The surface covered by the binder, on a PPOX class probable F420-dependent enzyme from Pseudonocardiaceae, consisted mainly of a proline-rich loop, the end of the helix preceding it, and a nearby cluster of arginines.

The target sequence was: MSVTFNDATKALLDGKNFPVVATTNADGSPQSSVVWARRDGDTVVFATVQGRRKERNLRRDPRVSVSVFDMADPENYVEIRGRAEISVEGGRELIDELSRKYVGEDFPPEPPEVVRVLVRVVPEHVTGHSA

The starting minibinder, of 82 residues, was: GLGDLTEDEVARLWHLLLQLADDDTDDPEEVERLREAAIEAVQILVEAAREGNEYARYVLRNVLDAPQAFGDPEILRIFAEV

Structure prediction before any mutation:
Amino acid sequence: MSVTFNDATKALLDGKNFPVVATTNADGSPQSSVVWARRDGDTVVFATVQGRRKERNLRRDPRVSVSVFDMADPENYVEIRGRAEISVEGGRELIDELSRKYVGEDFPPEPPEVVRVLVRVVPEHVTGHSA
Amino acid sequence: GLGDLTEDEVARLWHLLLQLADDDTDDPEEVERLREAAIEAVQILVEAAREGNEYARYVLRNVLDAPQAFGDPEILRIFAEV
Repeated sequence: MSVTFNDATKALLDGKNFPVVATTNADGSPQSSVVWARRDGDTVVFATVQGRRKERNLRRDPRVSVSVFDMADPENYVEIRGRAEISVEGGRELIDELSRKYVGEDFPPEPPEVVRVLVRVVPEHVTGHSA
Repeated sequence: GLGDLTEDEVARLWHLLLQLADDDTDDPEEVERLREAAIEAVQILVEAAREGNEYARYVLRNVLDAPQAFGDPEILRIFAEV
């Protein structure tokens, strides 16, 4: 069953807000981190680095939660729970796009051994005040 | 001088900062080593930028515009001194 975002959820994801991504460690404990993100239709995309903890966690267990609130009105928020799909293709392009969204310029060059990956969160549930 | 750092040298310093932000290890000695390296990298980047290095200036704009991504108190203190 596909999940679609309402206008409030789209606005939160399209705005310059700072989502928190929650993943599951190998021992079952939670791990969370702040990311830059954008919407792609009815999915959420963020960029990370191959081998980073959140990437390792999502490769093992794709269950993910993305929480985002409006920086101007923090009680206006949603949580998106779903599953992550990871691809190397598009990762460098995405971090440049996100850097332009948040900073206004492309992301600085990284060493060649650093592999940026695209993480797509395919939603299964949207909850919270603005869901 | 530090004004002459190459793009590749700056990129490696930048990567150290990104590694600290990721909290990728539970080993406290490795965390401390990474933190010390990241603090030194920030100090080098700041000095390079003062000496006119454009790559260092570019990197530091990213740090200053998204400080929550680099929420280590020692790193924030260094930027407060700039």

Helices 1 and 3 of the binder lay against the target stretch from Ser99 to Val114, while an acidic binder loop faced target Arg52, Arg53 and Arg56. All structures and binding effects were model predictions, and experiments might show otherwise. Each step applied one or more swaps to the best design so far, termed the template.

Once Ala69Ile was introduced in the first step, the design became a tighter binder in the prediction. Ala69, in a binder loop, had made no steady contact with the target, whereas isoleucine reached target Phe18, Val34, Val35 and Trp36. Binder Phe70 also settled against target Trp36 and Phe107, although binder Asn62 lost its hydrogen bond to target Ser99. The larger side chain probably helped by covering a hydrophobic patch beyond the reach of alanine, and it was kept.

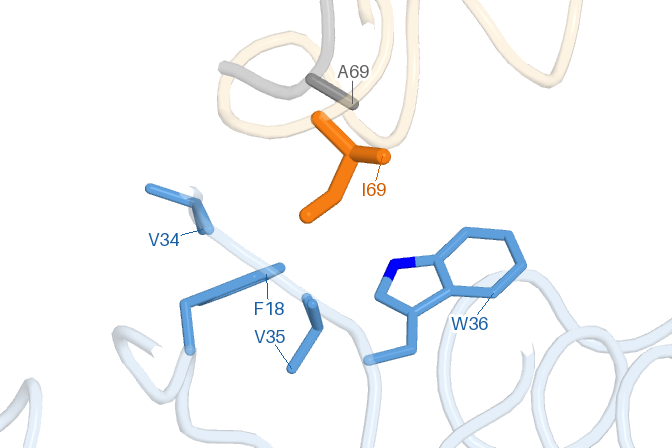
Ala69Ile beside target Phe18, Val34, Val35 and Trp36, with the old side chain in gray, the new one in orange and target residues in blue. Throughout, dashed lines are the polar contacts of just the one model drawn; the discussion ignores those that don't recur across predictions.

The second step modeled Asp22Gln, which appeared to impair binding. In the binder's acidic loop, Asp22 had rested against target Arg52 and formed a salt bridge with it. The variant could not be placed reliably, so its contacts were unknown, but loss of the charge pair was a plausible cause. The template was unchanged.

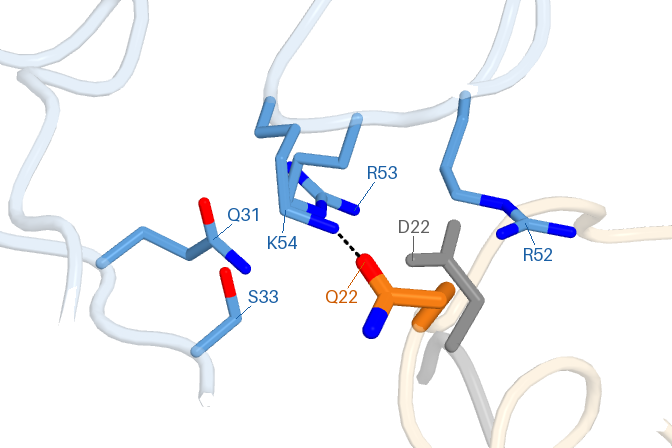
Asp22Gln, shown with target Arg52, Arg53 and Lys54.

Judged against the template, a variant combining Ala11Val, Arg12Pro, His15Leu and Val59Leu had a far looser predicted hold and was set aside. The original residues had all lain along the target's proline-rich loop, with binder Arg12 also pairing with target Glu113. No dependable arrangement emerged for their replacements. Proline would remove that salt bridge and could distort helix 1, but the loss could not be assigned to any single swap.

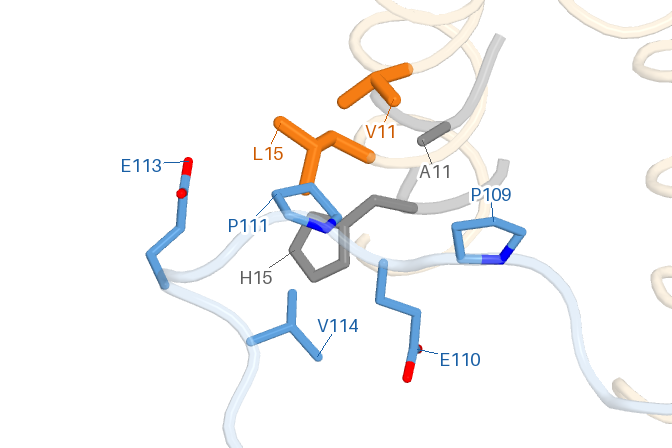
His15Leu and Ala11Val, two of the four swaps, near target Pro109, Glu110, Pro111, Glu113 and Val114.

With His15Asp in helix 1, the design was predicted to bind more tightly and became the template. Histidine had touched target Pro111 and Val114. Aspartate retained the Pro111 contact and added a salt bridge to target Arg52, which presumably outweighed both the lost Val114 contact and the nearby like charge of target Glu110.

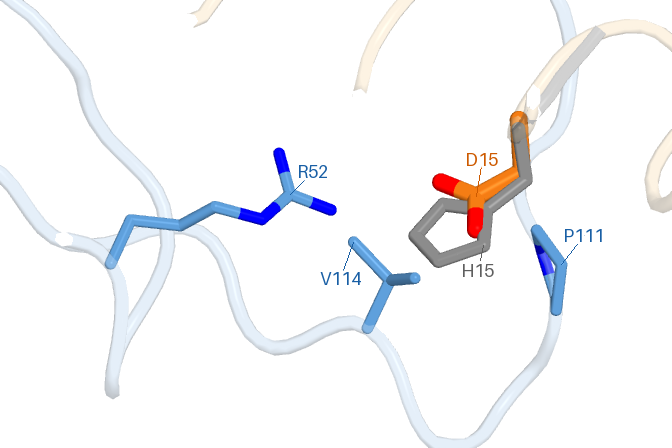
His15Asp with target Arg52, Pro111 and Val114.

Ala11Val, Arg12Ala, Asp22Glu and Thr25Ser were modeled together in the fifth step and appeared to impair binding severely. In the template, Ala11 had fitted against target Glu110 and Pro111, Arg12 and Asp22 had formed salt bridges to target Glu113 and Arg52, and Thr25 had grazed target Arg53. The variant's position on the target was uncertain. Crowding at position 11 and disturbed charge pairs could each have contributed, and none of the swaps was retained.

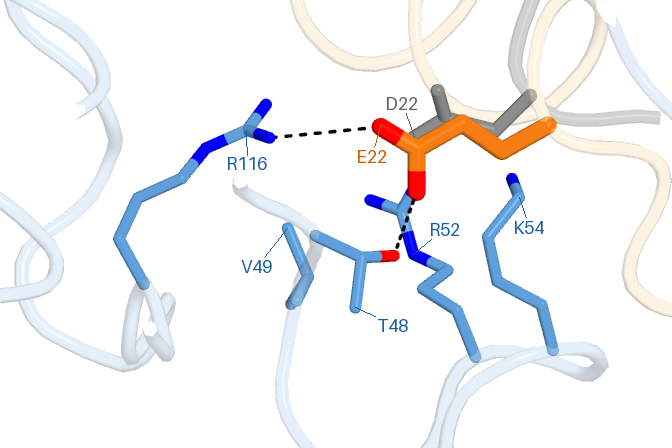
Asp22Glu, one of the four swaps, among target Thr48, Val49, Arg52, Lys54 and Arg116.

Relative to the template, the predicted hold of the Ala11Arg variant was far looser, and alanine stayed. Its methyl group had sat directly against target Glu110 and Pro111. Although arginine might in principle have paired with the glutamate, no convincing complex was obtained, which suggested that helix 1 approached the target too closely here to admit a long side chain.

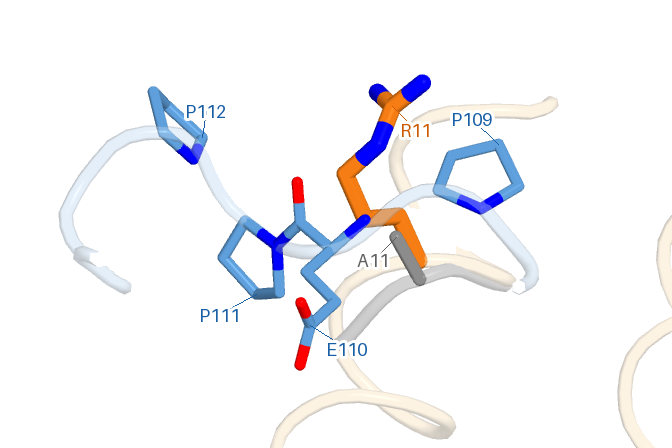
Ala11Arg, with the variant laid onto the earlier design's pose, beside target Pro109, Glu110, Pro111 and Pro112.

After Asp65Lys was introduced into helix 3, predicted binding was neither tighter nor weaker. Both side chains leaned on target Val103, a nonpolar contact with little reason to favor either charge. Elsewhere, binder Asp23 gained a salt bridge to target Arg53, while binder Asp24 lost its hydrogen bond to that residue's backbone and binder Phe70 left target Phe107. The swap was not adopted.

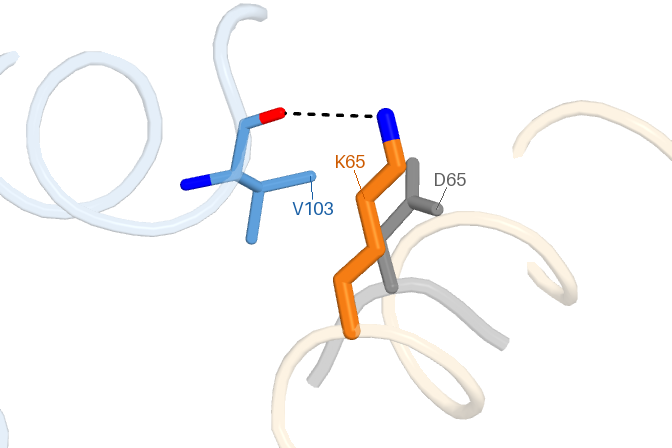
Asp65Lys next to target Val103.

The eighth step modeled Asn62Phe, also in helix 3, and it appeared to enhance binding greatly. In the template, asparagine had touched only target Pro108, whereas the phenyl ring lay among target Trp36, Val103, Phe107 and Pro108. Burying an aromatic group in these nonpolar surroundings seemed to more than repay the contacts lost between binder Tyr58 and target Pro109 and between binder Asp65 and target Val103. Phe62 joined Ile69 and Asp15 in the template.

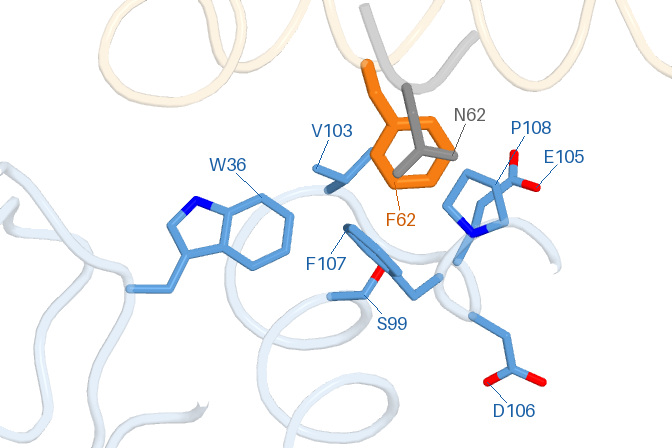
Asn62Phe among target Trp36, Val103, Phe107 and Pro108.

Against this new template, Asp22Gln gave a looser computed hold and was again rejected. This time glutamine could be located, still alongside target Arg52 and hydrogen-bonded to target Lys54, but without the salt bridge. Binder Asp23, Phe62 and Ile69 also lost contacts with target Arg53, Trp36 and Val35, respectively. A neutral hydrogen bond was apparently a poor substitute for the charge pair when the rest of the loop sequence stayed the same.

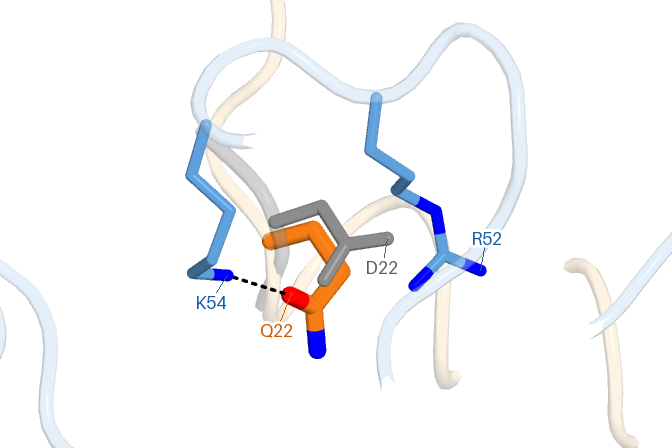
Asp22Gln with target Arg52 and Lys54.

Once Asp23Pro was placed in the same loop, the design became a weaker predicted binder, so the template stood. The backbone hydrogen bond between Asp23 and target Arg53 gave way to a glancing contact, although binder Asp24 picked up a similar bond. Proline lacks an amide hydrogen, restricts the backbone and here removed a negative charge near the arginines, any of which might have mattered.

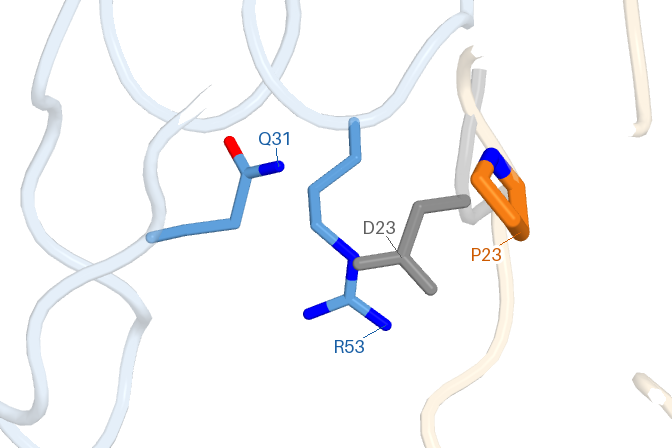
Asp23Pro near target Gln31 and Arg53.

Asp65Lys was then modeled in the presence of Phe62, and it appeared to leave binding unaffected. Asp65 by now had no stable partner on the target, whereas lysine touched target Val103 and formed a salt bridge with target Glu105. However, binder Arg61 lost its own bridge to Glu105, so one charge pair may simply have replaced another. Aspartate was retained.

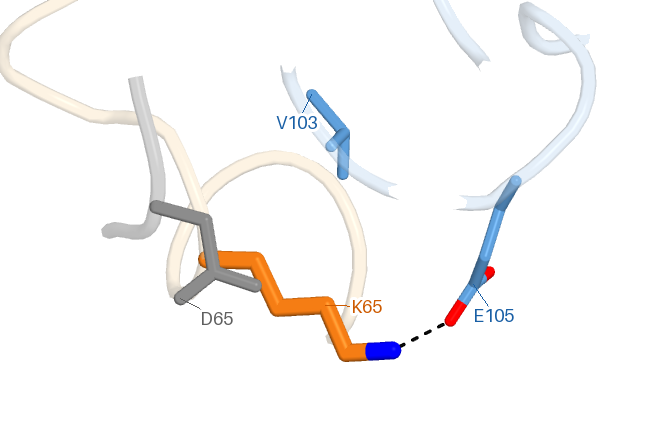
Asp65Lys with target Val103 and Glu105.

Compared with the template, the modeled hold of the Asp65Glu variant was neither firmer nor looser, and it was not carried forward. The extra methylene group preserved the charge and let the side chain merely brush target Val103, consistent with a tolerant position at the rim of the interface.

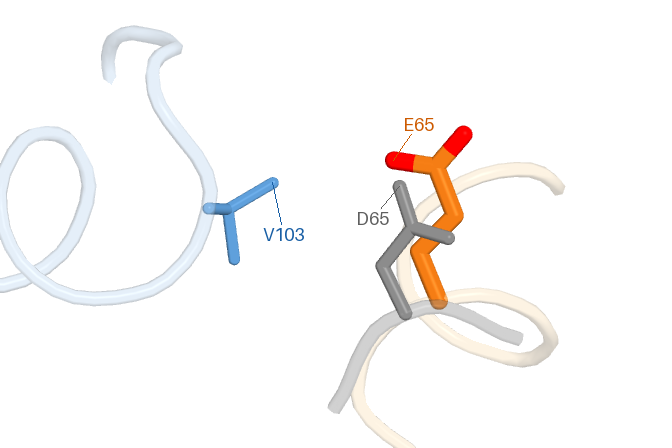
Asp65Glu beside target Val103.

When Leu18Asp was introduced into helix 1, predicted binding became weaker. Leucine had rested on target Phe107. Aspartate exchanged this contact for salt bridges to target Arg52 and Arg116, but came close to the negative charge of target Glu110, and backbone hydrogen bonds in the binder's acidic loop were rearranged. The new charge pairs probably could not offset the lost hydrophobic contact, the repulsion and the cost of stripping water from a carboxylate. Leucine remained.

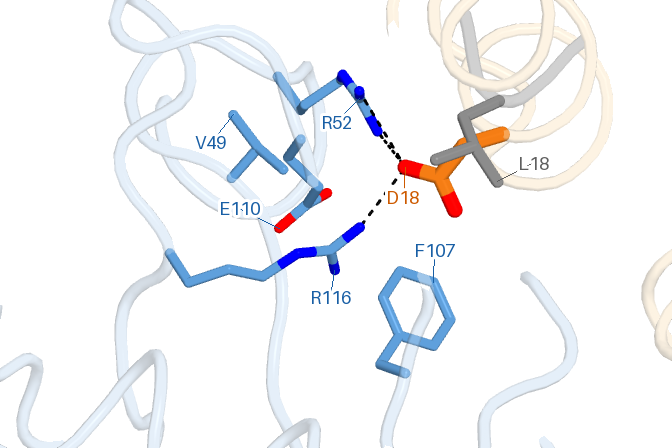
Leu18Asp among target Arg52, Phe107, Glu110 and Arg116.

The fourteenth step modeled Val59Asn in helix 3, which appeared to impair binding and was discarded. Both residues contacted target Pro108, so the local contacts did not explain the result, although binder Trp14 lost its contact with target Phe107. A polar amide may have suited the proline ring less well than valine, or given poorer support to neighboring binder residues.

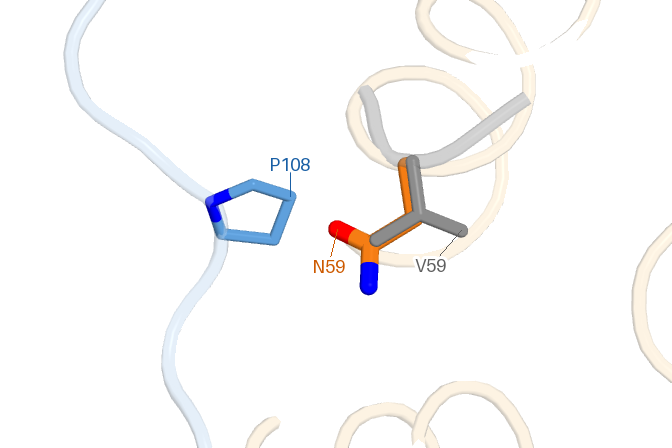
Val59Asn against target Pro108.

Judged against the template, the variant carrying Leu20Ala, Asp22Gln, Asp23Pro and Asp65Lys had a firmer predicted hold, and all four swaps were kept. Position 20, in helix 1, had no lasting target contact before or after. Gln22 made a backbone hydrogen bond with target Arg52, Pro23 skimmed the same residue, and Lys65 paired with target Glu105. Binder Asp24 gained a salt bridge to Arg52 as binder positions 15 and 22 lost theirs, and it also settled against target Arg53, which lost its bridge to binder Asp26. Singly, Asp22Gln and Asp23Pro had been unfavorable and Asp65Lys neutral, while Leu20Ala was never tried alone. The gain therefore belonged to the combination, perhaps because it reshaped the loop around Asp24.

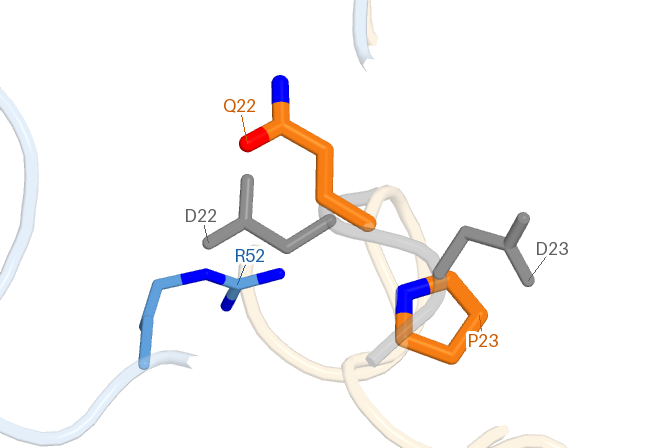
Asp22Gln and Asp23Pro beside target Arg52, with the old binder laid onto the new pose.

Once the reversion Phe62Asn was introduced, the design became a weaker binder in the model. The ring had contacted target Val103, Glu105, Phe107 and Pro108, whereas asparagine kept the Pro108 contact and hydrogen-bonded to Glu105. Binder Ala66 also parted from target Val103, and new contacts from binder Gln22, Tyr58 and Val59 evidently did not compensate. This agreed with the eighth step in suggesting a need for nonpolar bulk, and Phe62 was retained.

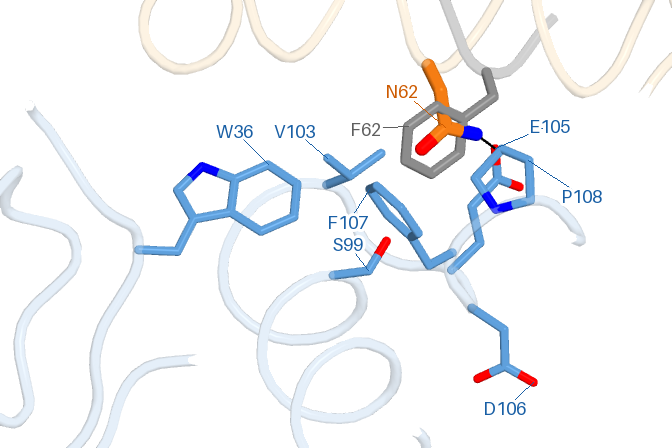
Phe62Asn with target Val103, Glu105, Phe107 and Pro108.

The best design overall came from the fifteenth step and carried His15Asp, Leu20Ala, Asp22Gln, Asp23Pro, Asn62Phe, Asp65Lys and Ala69Ile. It was predicted to bind far better than the starting design, with a confidently modeled interface.

Its sequence was: GLGDLTEDEVARLWDLLLQAAQPDTDDPEEVERLREAAIEAVQILVEAAREGNEYARYVLRFVLKAPQIFGDPEILRIFAEV

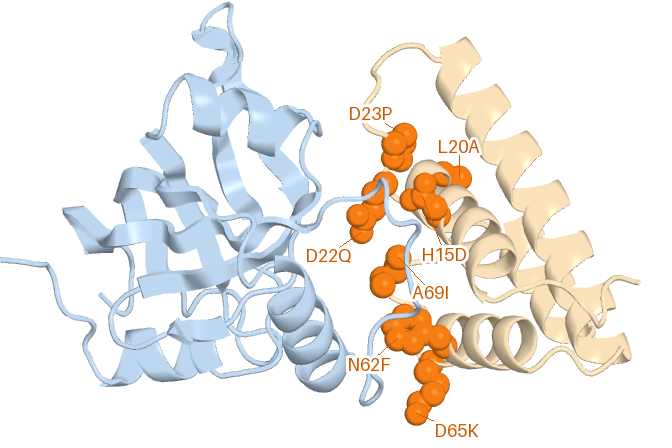
The whole final complex, with the target in pale blue, the binder in pale orange and side chains that differ from the start as orange spheres.

Taken together, the predictions favored a binder that covered the target's nonpolar surface, with an aromatic ring at position 62 against target Val103, Phe107 and Pro108, a branched hydrophobic residue at 69 against target Trp36, and nonpolar side chains at 18 and 59. Binder Trp14 and Tyr58 also lined the proline-rich loop but were never varied. Along helix 1, the preferred designs had a small residue at 11, aspartate at 15, and an arginine at 12 paired with target Glu113, though that arginine was never tested alone. The target's arginines were best met by a well-placed carboxylate, supplied to Arg52 by binder Asp22 or, in the altered loop, Asp24. Position 65 accepted either charge. The predictions argued against a long side chain at 11, aspartate at 18, asparagine at 59 or 62, and removal of an acidic residue at 22 or 23 without accompanying changes.